# What Does This Loop-and-Strand Surface Ask of a Nanobody?

The starting design is a nanobody of 118 residues, and its target is the Pyridoxamine 5'-phosphate oxidase putative domain-containing protein from Candidatus Marsarchaeota group 2. Nothing here has been measured at the bench: the structures are modelled, and every effect on binding is a prediction.

Target sequence: MAQKWKYAETFTPPAPVVKAKLCGQSVNLLVDTGFSGGVLIPFWMFERMSLLSYLTPDEYYAVMADTRKIRLYTATGVLTLGSKKHTVNTHSSPYIDKKIVGRDFLKRFLLTLNGPKSQLIVNYPTTNHEAVVSSFRL

Starting design: EVQLQESGGGLVQAGGSLRLSCAASGSTSGIFASGWYRQAPGKQREVVAVIQKGIPPYYVDSVKGRFTISRDNAKNTVYLQMNSLKPEDTAVYYCNVKVKSRGVYDEWGKGTLVTVSS

Predicted structure:
């Protein structure tokens, strides 16, 4: 089922923001196609969600405003969009004060940035039931 | 399999110092992160410090500037240098490592008691 949101007025100009739950807590995540990871959150949220207990060895980096590249803690998190739960790489470090969603997660969906309507649309790809049935050939 | 052995706990007066060590043995090549946790009586276990290659170490706010986590890769040993100890630091301290094999799993030490007297 598609998810739709008006752009967030907390940005100038208004920006595409995904409204979701991360590890059961409501979050607003700026769509950032320049970020290669999944979900990037401030470190106090990473701590509060106990994500230091779910670290993985995966290497992800953020590029800071001064062009420094910093390696991120990465943990497995769960992002809920509407009624559907998604496993997502969740990142942070002590230098991070951002709430964004990047390409590692966004690549799973059809995204529409409708500028004239200030509307973000997140669609699931078309499910191919016939292709799935063909994969279980007897 | 990874086995962990903590050492260096004990009784110390407030303002004193201790150094905890956690030696890892067995199949250690998959260890990618190490840490120290603590559990005070009647409280939940909390993270104290975490170290992962290429990332600045994490410290819980209550120990920042007093505790230092470090790792000796050649000895497969992680350390916690604890300075300016306070009675509130009294707890059982546990070593933890995260290991990547087919999946990610934790190994825990048995714990070492740190008691800080006032």
């Amino acid at each position: 089922m598609a998810q739709k949101w008006k752009y967030a007025e907390t940005f100038t100009p208004p920006a595409p923001v995904v409204k979701a739950k991360l590890c059961g807590q409501s979050v607003n995540l700026l769509v950032d196609t320049g970020f290669s990871g999944g979900v990037l959150i401030p470190f106090w949220m990473f701590e509060r969600m106990s994500l230091l207990s779910y670290l993985t060895p995966d290497e992800y980096y953020a590029v800071m405003a001064d062009t420094r590249k910093i390696r991120l803690y990465t943990a497995t998190g769960v992002l809920t969009l509407g009624s559907k739960k998604h496993t997502v790489n969740t990142h942070s470090s002590p230098y991070i004060d951002k709430k964004i969603v990047g390409r590692d997660f966004l690549k799973r969906f059809l995204l529409t940035l409708n500028g004239p309507k200030s509307q973000l649309i997140v669609n699931y790809p078309t499910t191919n039931h016939e292709a799935v049935v063909s994969s279980f050939r007897l | 399999e990874v086995q962990l052995q903590e050492s260096g706990g004990g009784l110390v007066q407030a303002g004193g110092s201790l150094r905890l060590s956690c030696a890892a043995s067995g199949s250690t090549s998959g260890i990618f992160a190490s840490g120290w946790y603590r559990q005070a009586p009647g409280k939940q276990r909390e993270v104290v410090a975490v170290i992962q290659k290429g990332i600045p170490p994490y410290y819980v706010d209550s120990v920042k500037g007093r505790f230092t986590i470090s790792r000796d890769n050649a000895k497969n040993t992680v350390y916690l240098q604890m300075n300016s100890l306070k009675p509130e630091d009294t707890a059982v301290y546990y070593c933890n490592v995260k290991v990547k094999s087919r999946g990610v799993y934790d190994e825990w030490g048995k714990g070492t008691l740190v008691t800080v007297s006032s």

Residues are numbered sequentially along each chain. How does the starting design sit? Its CDR1 residue F32 lies against a target loop, L55, T56 and P57. CDR2 does much of the remaining work. I55 rests on target strand residues R71 and Y73, while the backbones of K53 and P56 hydrogen-bond to R71 and Y73 respectively. P56 also touches target Y95. Y58 reaches a helical patch, packing against target F43, E47 and L52 as well as Y73, with a side-chain hydrogen bond to E47 and a backbone one to Y73. From CDR3, K98 covers target S53 and L55, and K100 lies on P57.

Each candidate below changes the reference, meaning the best design so far. What would you expect each time?

## Q52T

True or false: relative to the reference, replacing the CDR2 residue Q52 with threonine would favor predicted binding to the target.

Result: False; it is predicted to disfavor binding, by a plain margin. The reference stays as it is. Q52 makes only light contact with target L55, T56, P57, R71 and Y73, and T52 keeps just the brushes with L55 and Y73. Threonine is shorter, so lost reach is a plausible reason.

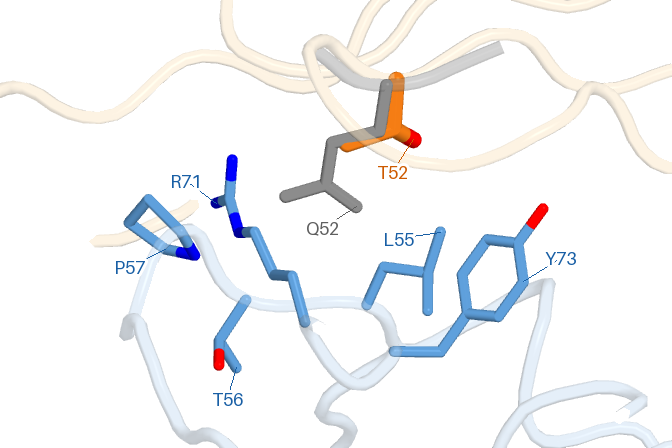
Close-up of Q52T, with the old side chain in gray, the new one in orange and target residues L55, T56, P57, R71 and Y73 in blue. Here and below, any dashes link polar atoms that lie close in one sampled model; a bond that most other predictions lack is treated as absent in the text.

## Q52I and I55V

When comparing with the reference, could you kindly tell me if the version carrying Q52I and I55V, both in CDR2, has improved predicted binding to the target?

Result: No, predicted binding has plainly declined, and the reference is kept. I52 now sits firmly against target Y73, but the glutamine's light contacts with L55, T56, P57 and R71 are gone. V55 still covers R71 and Y73, as I55 does. Perhaps isoleucine's lack of a polar group matters at position 52, though the pair does not show which replacement is costly.

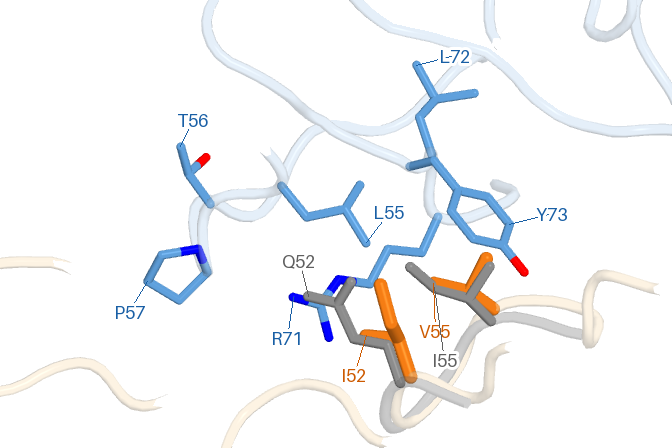
Close-up of I55V and Q52I beside target residues L55, T56, P57, R71, L72 and Y73.

## F32I, I55Q and P57V

Judge the variant with F32I in CDR1 and I55Q and P57V in CDR2: does predicted binding to the target drop?

Result: Yes, it drops by a large margin, so none of the three is carried forward. In the reference, F32 covers target L55, T56 and P57, I55 covers R71 and Y73, and P57 grazes Y73. The model finds no placement for the variant that can be trusted, so there are no new contacts to compare. One possible reason is that polar glutamine suits I55's packing role poorly, but the three effects cannot be separated.

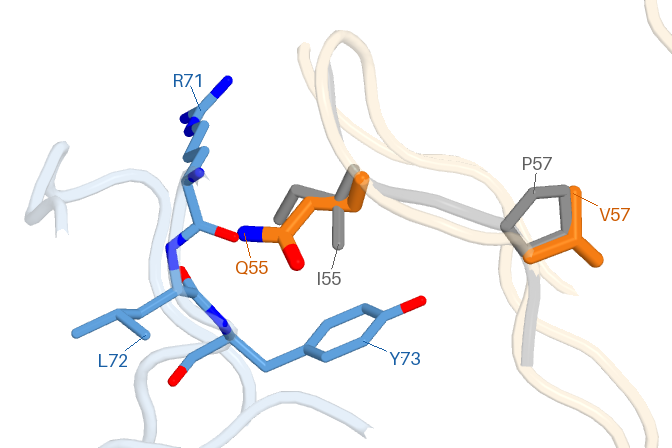
Close-up of I55Q and P57V beside target residues R71, L72 and Y73.

## F32L and A33E

True or false: relative to the reference, the CDR1 replacements F32L and A33E would favor predicted binding to the target.

Result: False; they are predicted to disfavor it, and heavily. The reference is unchanged. F32 has its aromatic ring against target L55, T56 and P57, while A33 only skims L55. Again the variant's pose is too uncertain to read. Leucine removes the ring, and glutamate adds bulk and charge beside it; either could contribute.

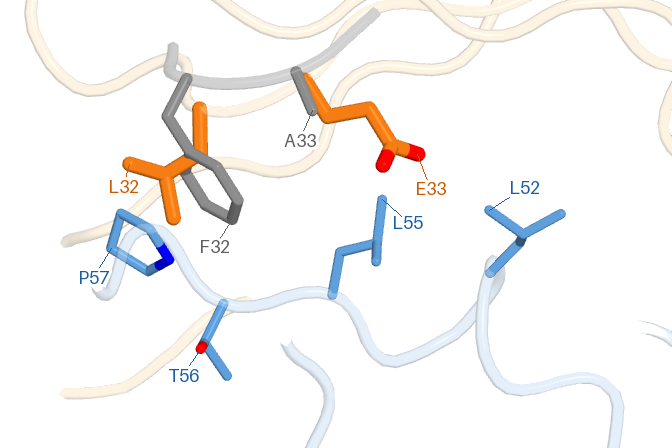
Close-up of F32L and A33E, the variant laid onto the earlier design's pose, with target residues L52, L55, T56 and P57.

## A33G, P57V and Y58F

When comparing with the reference, could you kindly tell me if the version with A33G in CDR1 and P57V and Y58F in CDR2 has improved predicted binding to the target?

Result: No, predicted binding has plainly declined, and the reference stands. F58 still packs on target F43, E47 and L52, but loses its contact with Y73 and both hydrogen bonds, to E47 and Y73. G33 has no steady contact, and V57 lightly meets Y73 and P94. Elsewhere the binder gains packing: V47 on E47, V50 on L52 and P56 on P94. Phenylalanine lacks tyrosine's hydroxyl, which likely explains the missing bond to E47, but the overall decline belongs to the trio.

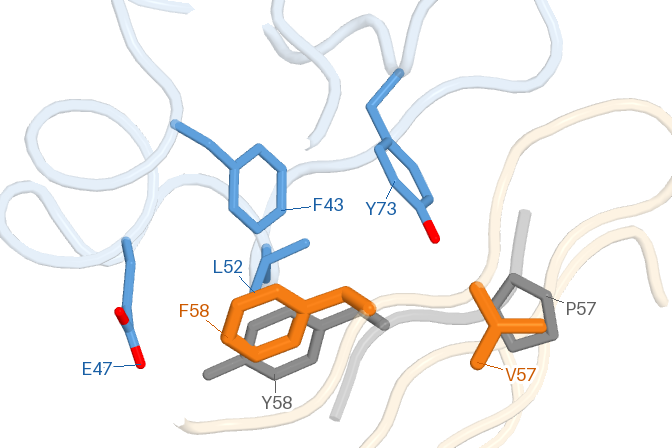
Close-up of Y58F and P57V beside target residues F43, E47, L52 and Y73.

## Y58S and K98D

Judge the variant with Y58S in CDR2 and K98D in CDR3: does predicted binding to the target drop?

Result: Yes, it drops by a large margin, and neither replacement is kept. Y58 serves the patch of F43, E47, L52 and Y73 on the target, and K98 lies over S53 and L55. No dependable pose emerges for the variant. Serine is far smaller than tyrosine and aspartate reverses lysine's charge, so both sites may suffer; the pair cannot say how much each matters.

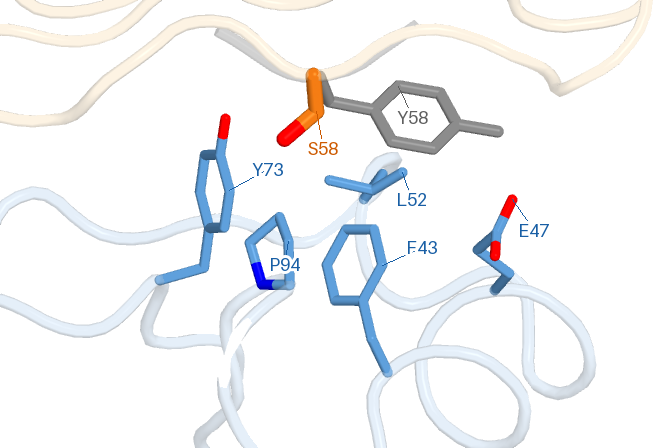
Close-up of Y58S, the variant laid onto the earlier design's pose, with target residues F43, E47, L52, Y73 and P94.

## F32Y, V50I and V104T

True or false: relative to the reference, the replacements F32Y in CDR1, V50I in CDR2 and V104T in CDR3 would favor predicted binding to the target.

Result: True; predicted binding plainly improves, and all three replacements enter the new reference. Y32 keeps the packing on target L55, T56 and P57 and adds a side-chain hydrogen bond to the backbone of L55. I50 now packs on L52 and L55, where V50 only brushes L55 and Y73. T104 retains a faint touch on P57. Q52 also gains a hydrogen bond to the backbone of T56, while P56 loses its packing on Y95. Tyrosine's added hydroxyl is a likely help, but the gain is shared among three replacements.

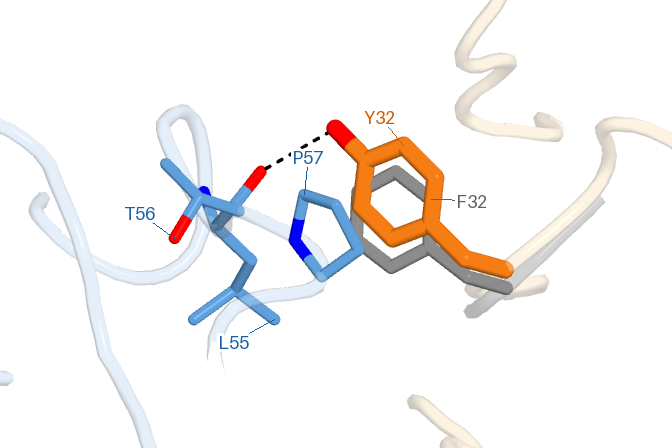
Close-up of F32Y beside target residues L55, T56 and P57.

## I55V and K98R

When comparing with the reference, could you kindly tell me if the version with I55V in CDR2 and K98R in CDR3 has improved predicted binding to the target?

Result: No, predicted binding has declined by a large margin, so the reference holds. Yet the new contacts look respectable. V55 packs on target R71, L72 and Y73. R98 hydrogen-bonds to the backbones of S53 and L55 and packs on Y54 and L55, where K98 bonds to the S53 backbone and packs on S53 and L55. P56 and Y58 gain packing on Y95 and Y73, while I50 loses its packing on L52 and L55. That loss may contribute, but the contacts do not fully explain so large a fall.

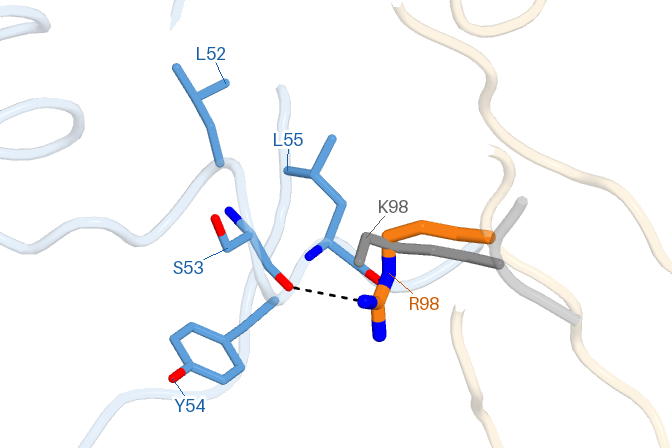
Close-up of K98R beside target residues L52, S53, Y54 and L55.

## Y58M and T104A

Judge the variant with Y58M in CDR2 and T104A in CDR3: does predicted binding to the target drop?

Result: Yes, it plainly drops, and the reference is retained. Y58 packs on target F43, E47 and L52 and hydrogen-bonds to E47. M58 packs on F43, L52 and Y73 and gains a backbone hydrogen bond to Y73, but loses E47 altogether. A104 gives up T104's faint touch on P57. Elsewhere, V47 gains L52 and P56 gains Y95, while I50 loses L55. Methionine cannot replace the tyrosine hydroxyl's bond to E47, a plausible cost, though T104A is changed too.

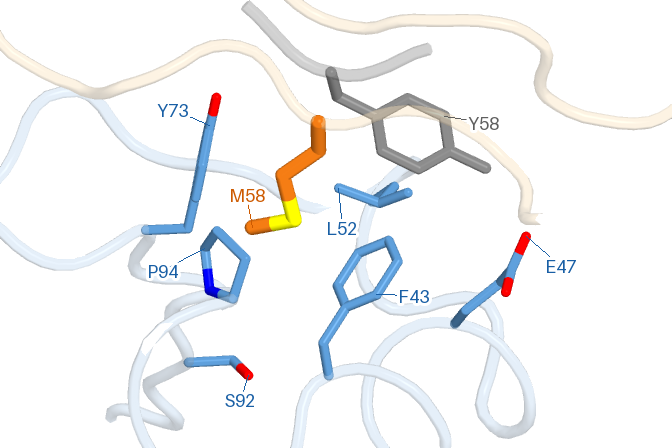
Close-up of Y58M beside target residues F43, E47, L52, Y73, S92 and P94.

## Y32W and Y58H

True or false: relative to the reference, the replacements Y32W in CDR1 and Y58H in CDR2 would favor predicted binding to the target.

Result: False; they are predicted to disfavor binding by a large margin, and neither is adopted. W32 still packs on target L55, T56 and P57, but the hydrogen bond to the L55 backbone disappears. H58 keeps the packing on F43, E47 and L52 and the hydrogen bond to E47, and adds Y73. Other losses are Q52's bond to the T56 backbone and K98's bond to, and packing on, S53. Tryptophan's larger bulk may disturb these neighbors, but the pair leaves that open.

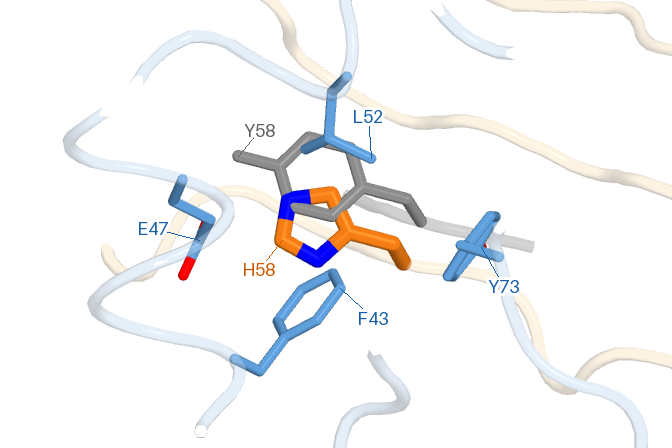
Close-up of Y58H beside target residues F43, E47, L52 and Y73.

## I55L

When comparing with the reference, could you kindly tell me if the I55L version, a single replacement in CDR2, has improved predicted binding to the target?

Result: Yes, predicted binding has plainly improved, and L55 joins the reference. The binder's I55 packs on target R71 and Y73; its L55 keeps both and adds L72. The two side chains are equally greasy and similar in size, so the different branching of leucine probably suits this strand surface better.

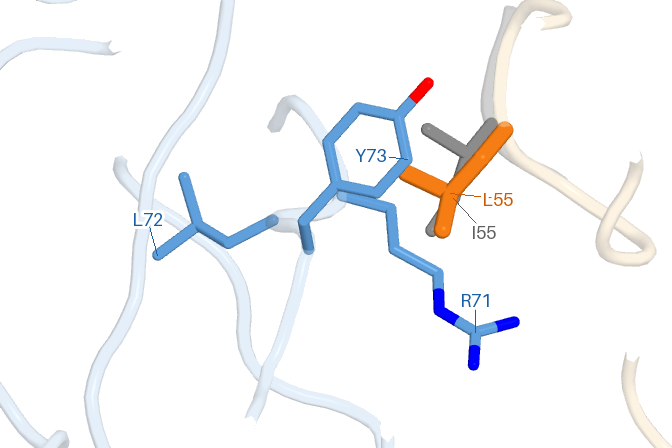
Close-up of I55L beside target residues R71, L72 and Y73.

## G54E

Judge the G54E variant, changed at one CDR2 position: does predicted binding to the target drop?

Result: No, it holds about steady. With no gain, the reference keeps G54. That glycine only grazes target R71. E54 forms a hydrogen bond with target Y61, but also places its negative charge near the target's E59. The new bond and the repulsion between like charges may roughly cancel.

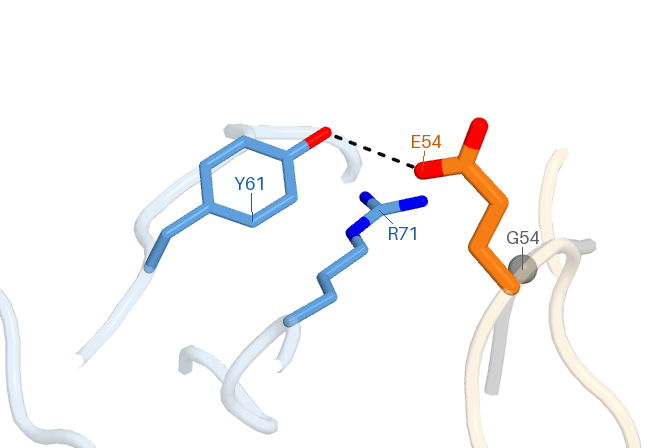
Close-up of G54E beside target residues Y61 and R71.

## I50M and P57L

True or false: relative to the reference, the CDR2 replacements I50M and P57L would favor predicted binding to the target.

Result: True; predicted binding plainly improves, and both replacements are carried forward. The direct contacts hardly advertise it. M50 keeps the packing on target L55 but loses L52, and L57 touches Y73 as lightly as P57 does. The gains lie nearby: framework residue Y37 hydrogen-bonds to target S53, and P56 now packs on Y73 and P94. A small resettling of CDR2 might link these changes, but the pair does not reveal which replacement matters.

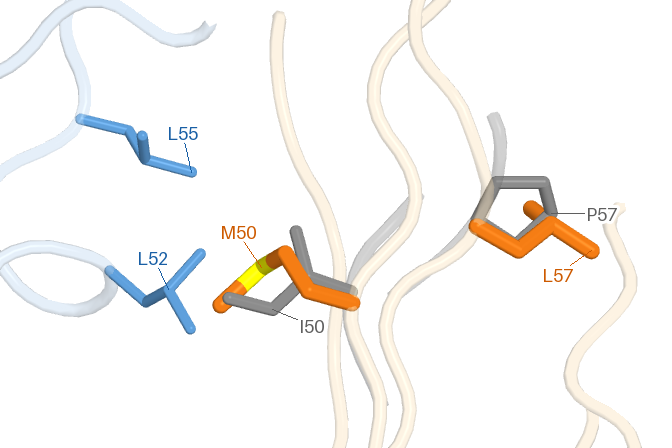
Close-up of I50M and P57L beside target residues L52 and L55.

## T104V

When comparing with the reference, could you kindly tell me if the T104V version, altered only in CDR3, has improved predicted binding to the target?

Result: No, predicted binding is about on a par, and T104 stays in the reference. T104 lightly touches target P57; V104 touches both P57 and L55, no more firmly. Such slight contact probably leaves the side chain little influence here.

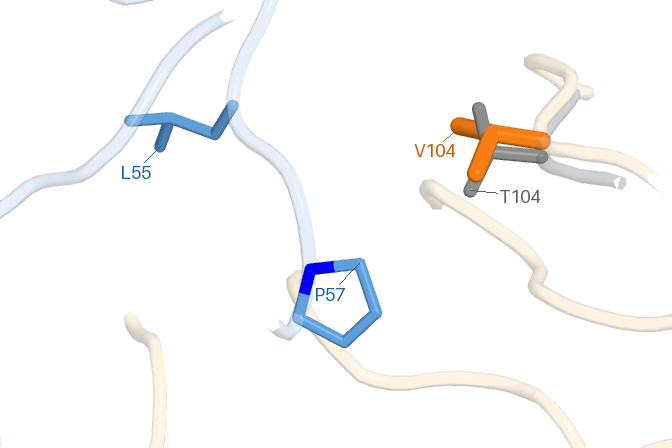
Close-up of T104V beside target residues L55 and P57.

## Y32R

Judge the Y32R variant, a single CDR1 replacement: does predicted binding to the target drop?

Result: Yes, it drops by a large margin, and the reference keeps Y32. That tyrosine packs on target L55, T56 and P57 and hydrogen-bonds to the L55 backbone. With arginine, no reliable pose is found, so its contacts cannot be described. Exchanging an aromatic ring for a flexible, charged chain is a likely reason, and here no other replacement shares the blame.

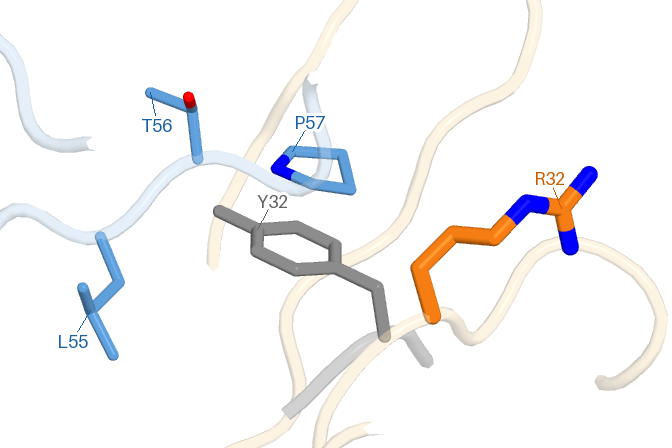
Close-up of Y32R beside target residues L55, T56 and P57.

## The final design

The best design overall is the reference left standing after Y32R. It carries F32Y, V50M, I55L, P57L and V104T relative to the start, and is predicted to bind better by a large margin. Its modelled interface is confident, though whether it binds in reality remains unknown.

Final design: EVQLQESGGGLVQAGGSLRLSCAASGSTSGIYASGWYRQAPGKQREVVAMIQKGLPLYYVDSVKGRFTISRDNAKNTVYLQMNSLKPEDTAVYYCNVKVKSRGTYDEWGKGTLVTVSS

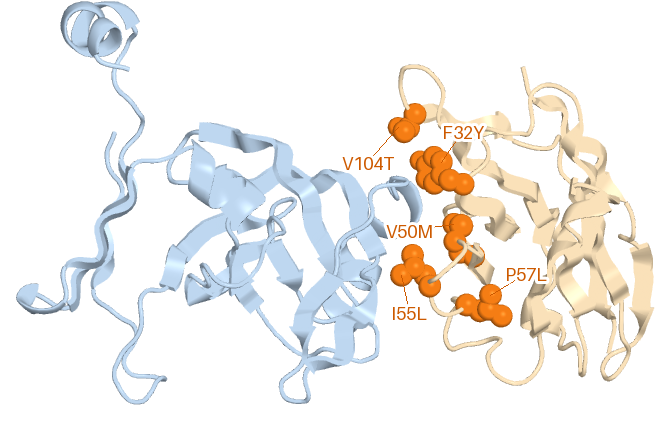
The whole final complex, with the target in pale blue, the binder in pale orange and the side chains that differ from the start as orange spheres.

## What this target wants from a binder

Which positions carry the interface? At position 32, the predictions favor an aromatic side chain against the target's L55, T56 and P57, with tyrosine adding a hydrogen bond. Arginine alone is heavily disfavored; isoleucine, leucine and tryptophan also fare badly, but always alongside other replacements.

At position 55, leucine is the clearest choice, since it improves on isoleucine by itself over target R71, L72 and Y73. Valine and glutamine appear only in declining combinations. At position 58, the predictions favor keeping tyrosine, which combines packing on F43, E47 and L52 with a hydrogen bond to E47. Phenylalanine, serine, methionine and histidine all accompany declines, though never alone, and histidine's case shows that keeping the E47 bond is not enough to rescue a combination.

Glutamine is worth keeping at position 52: threonine alone is worse, and isoleucine is worse in company. Lysine at 98 suits the S53 and L55 region, while aspartate and arginine remain doubtful because each arrives with another change. Methionine at 50 and leucine at 57 are favored as a pair, not as proven individual gains.

Where is there freedom? Glutamate at 54 and valine at 104 change little, so these edges look tolerant of those replacements. Above all, the predictions advise against putting charge at position 32, and against judging a candidate by its number of contacts alone.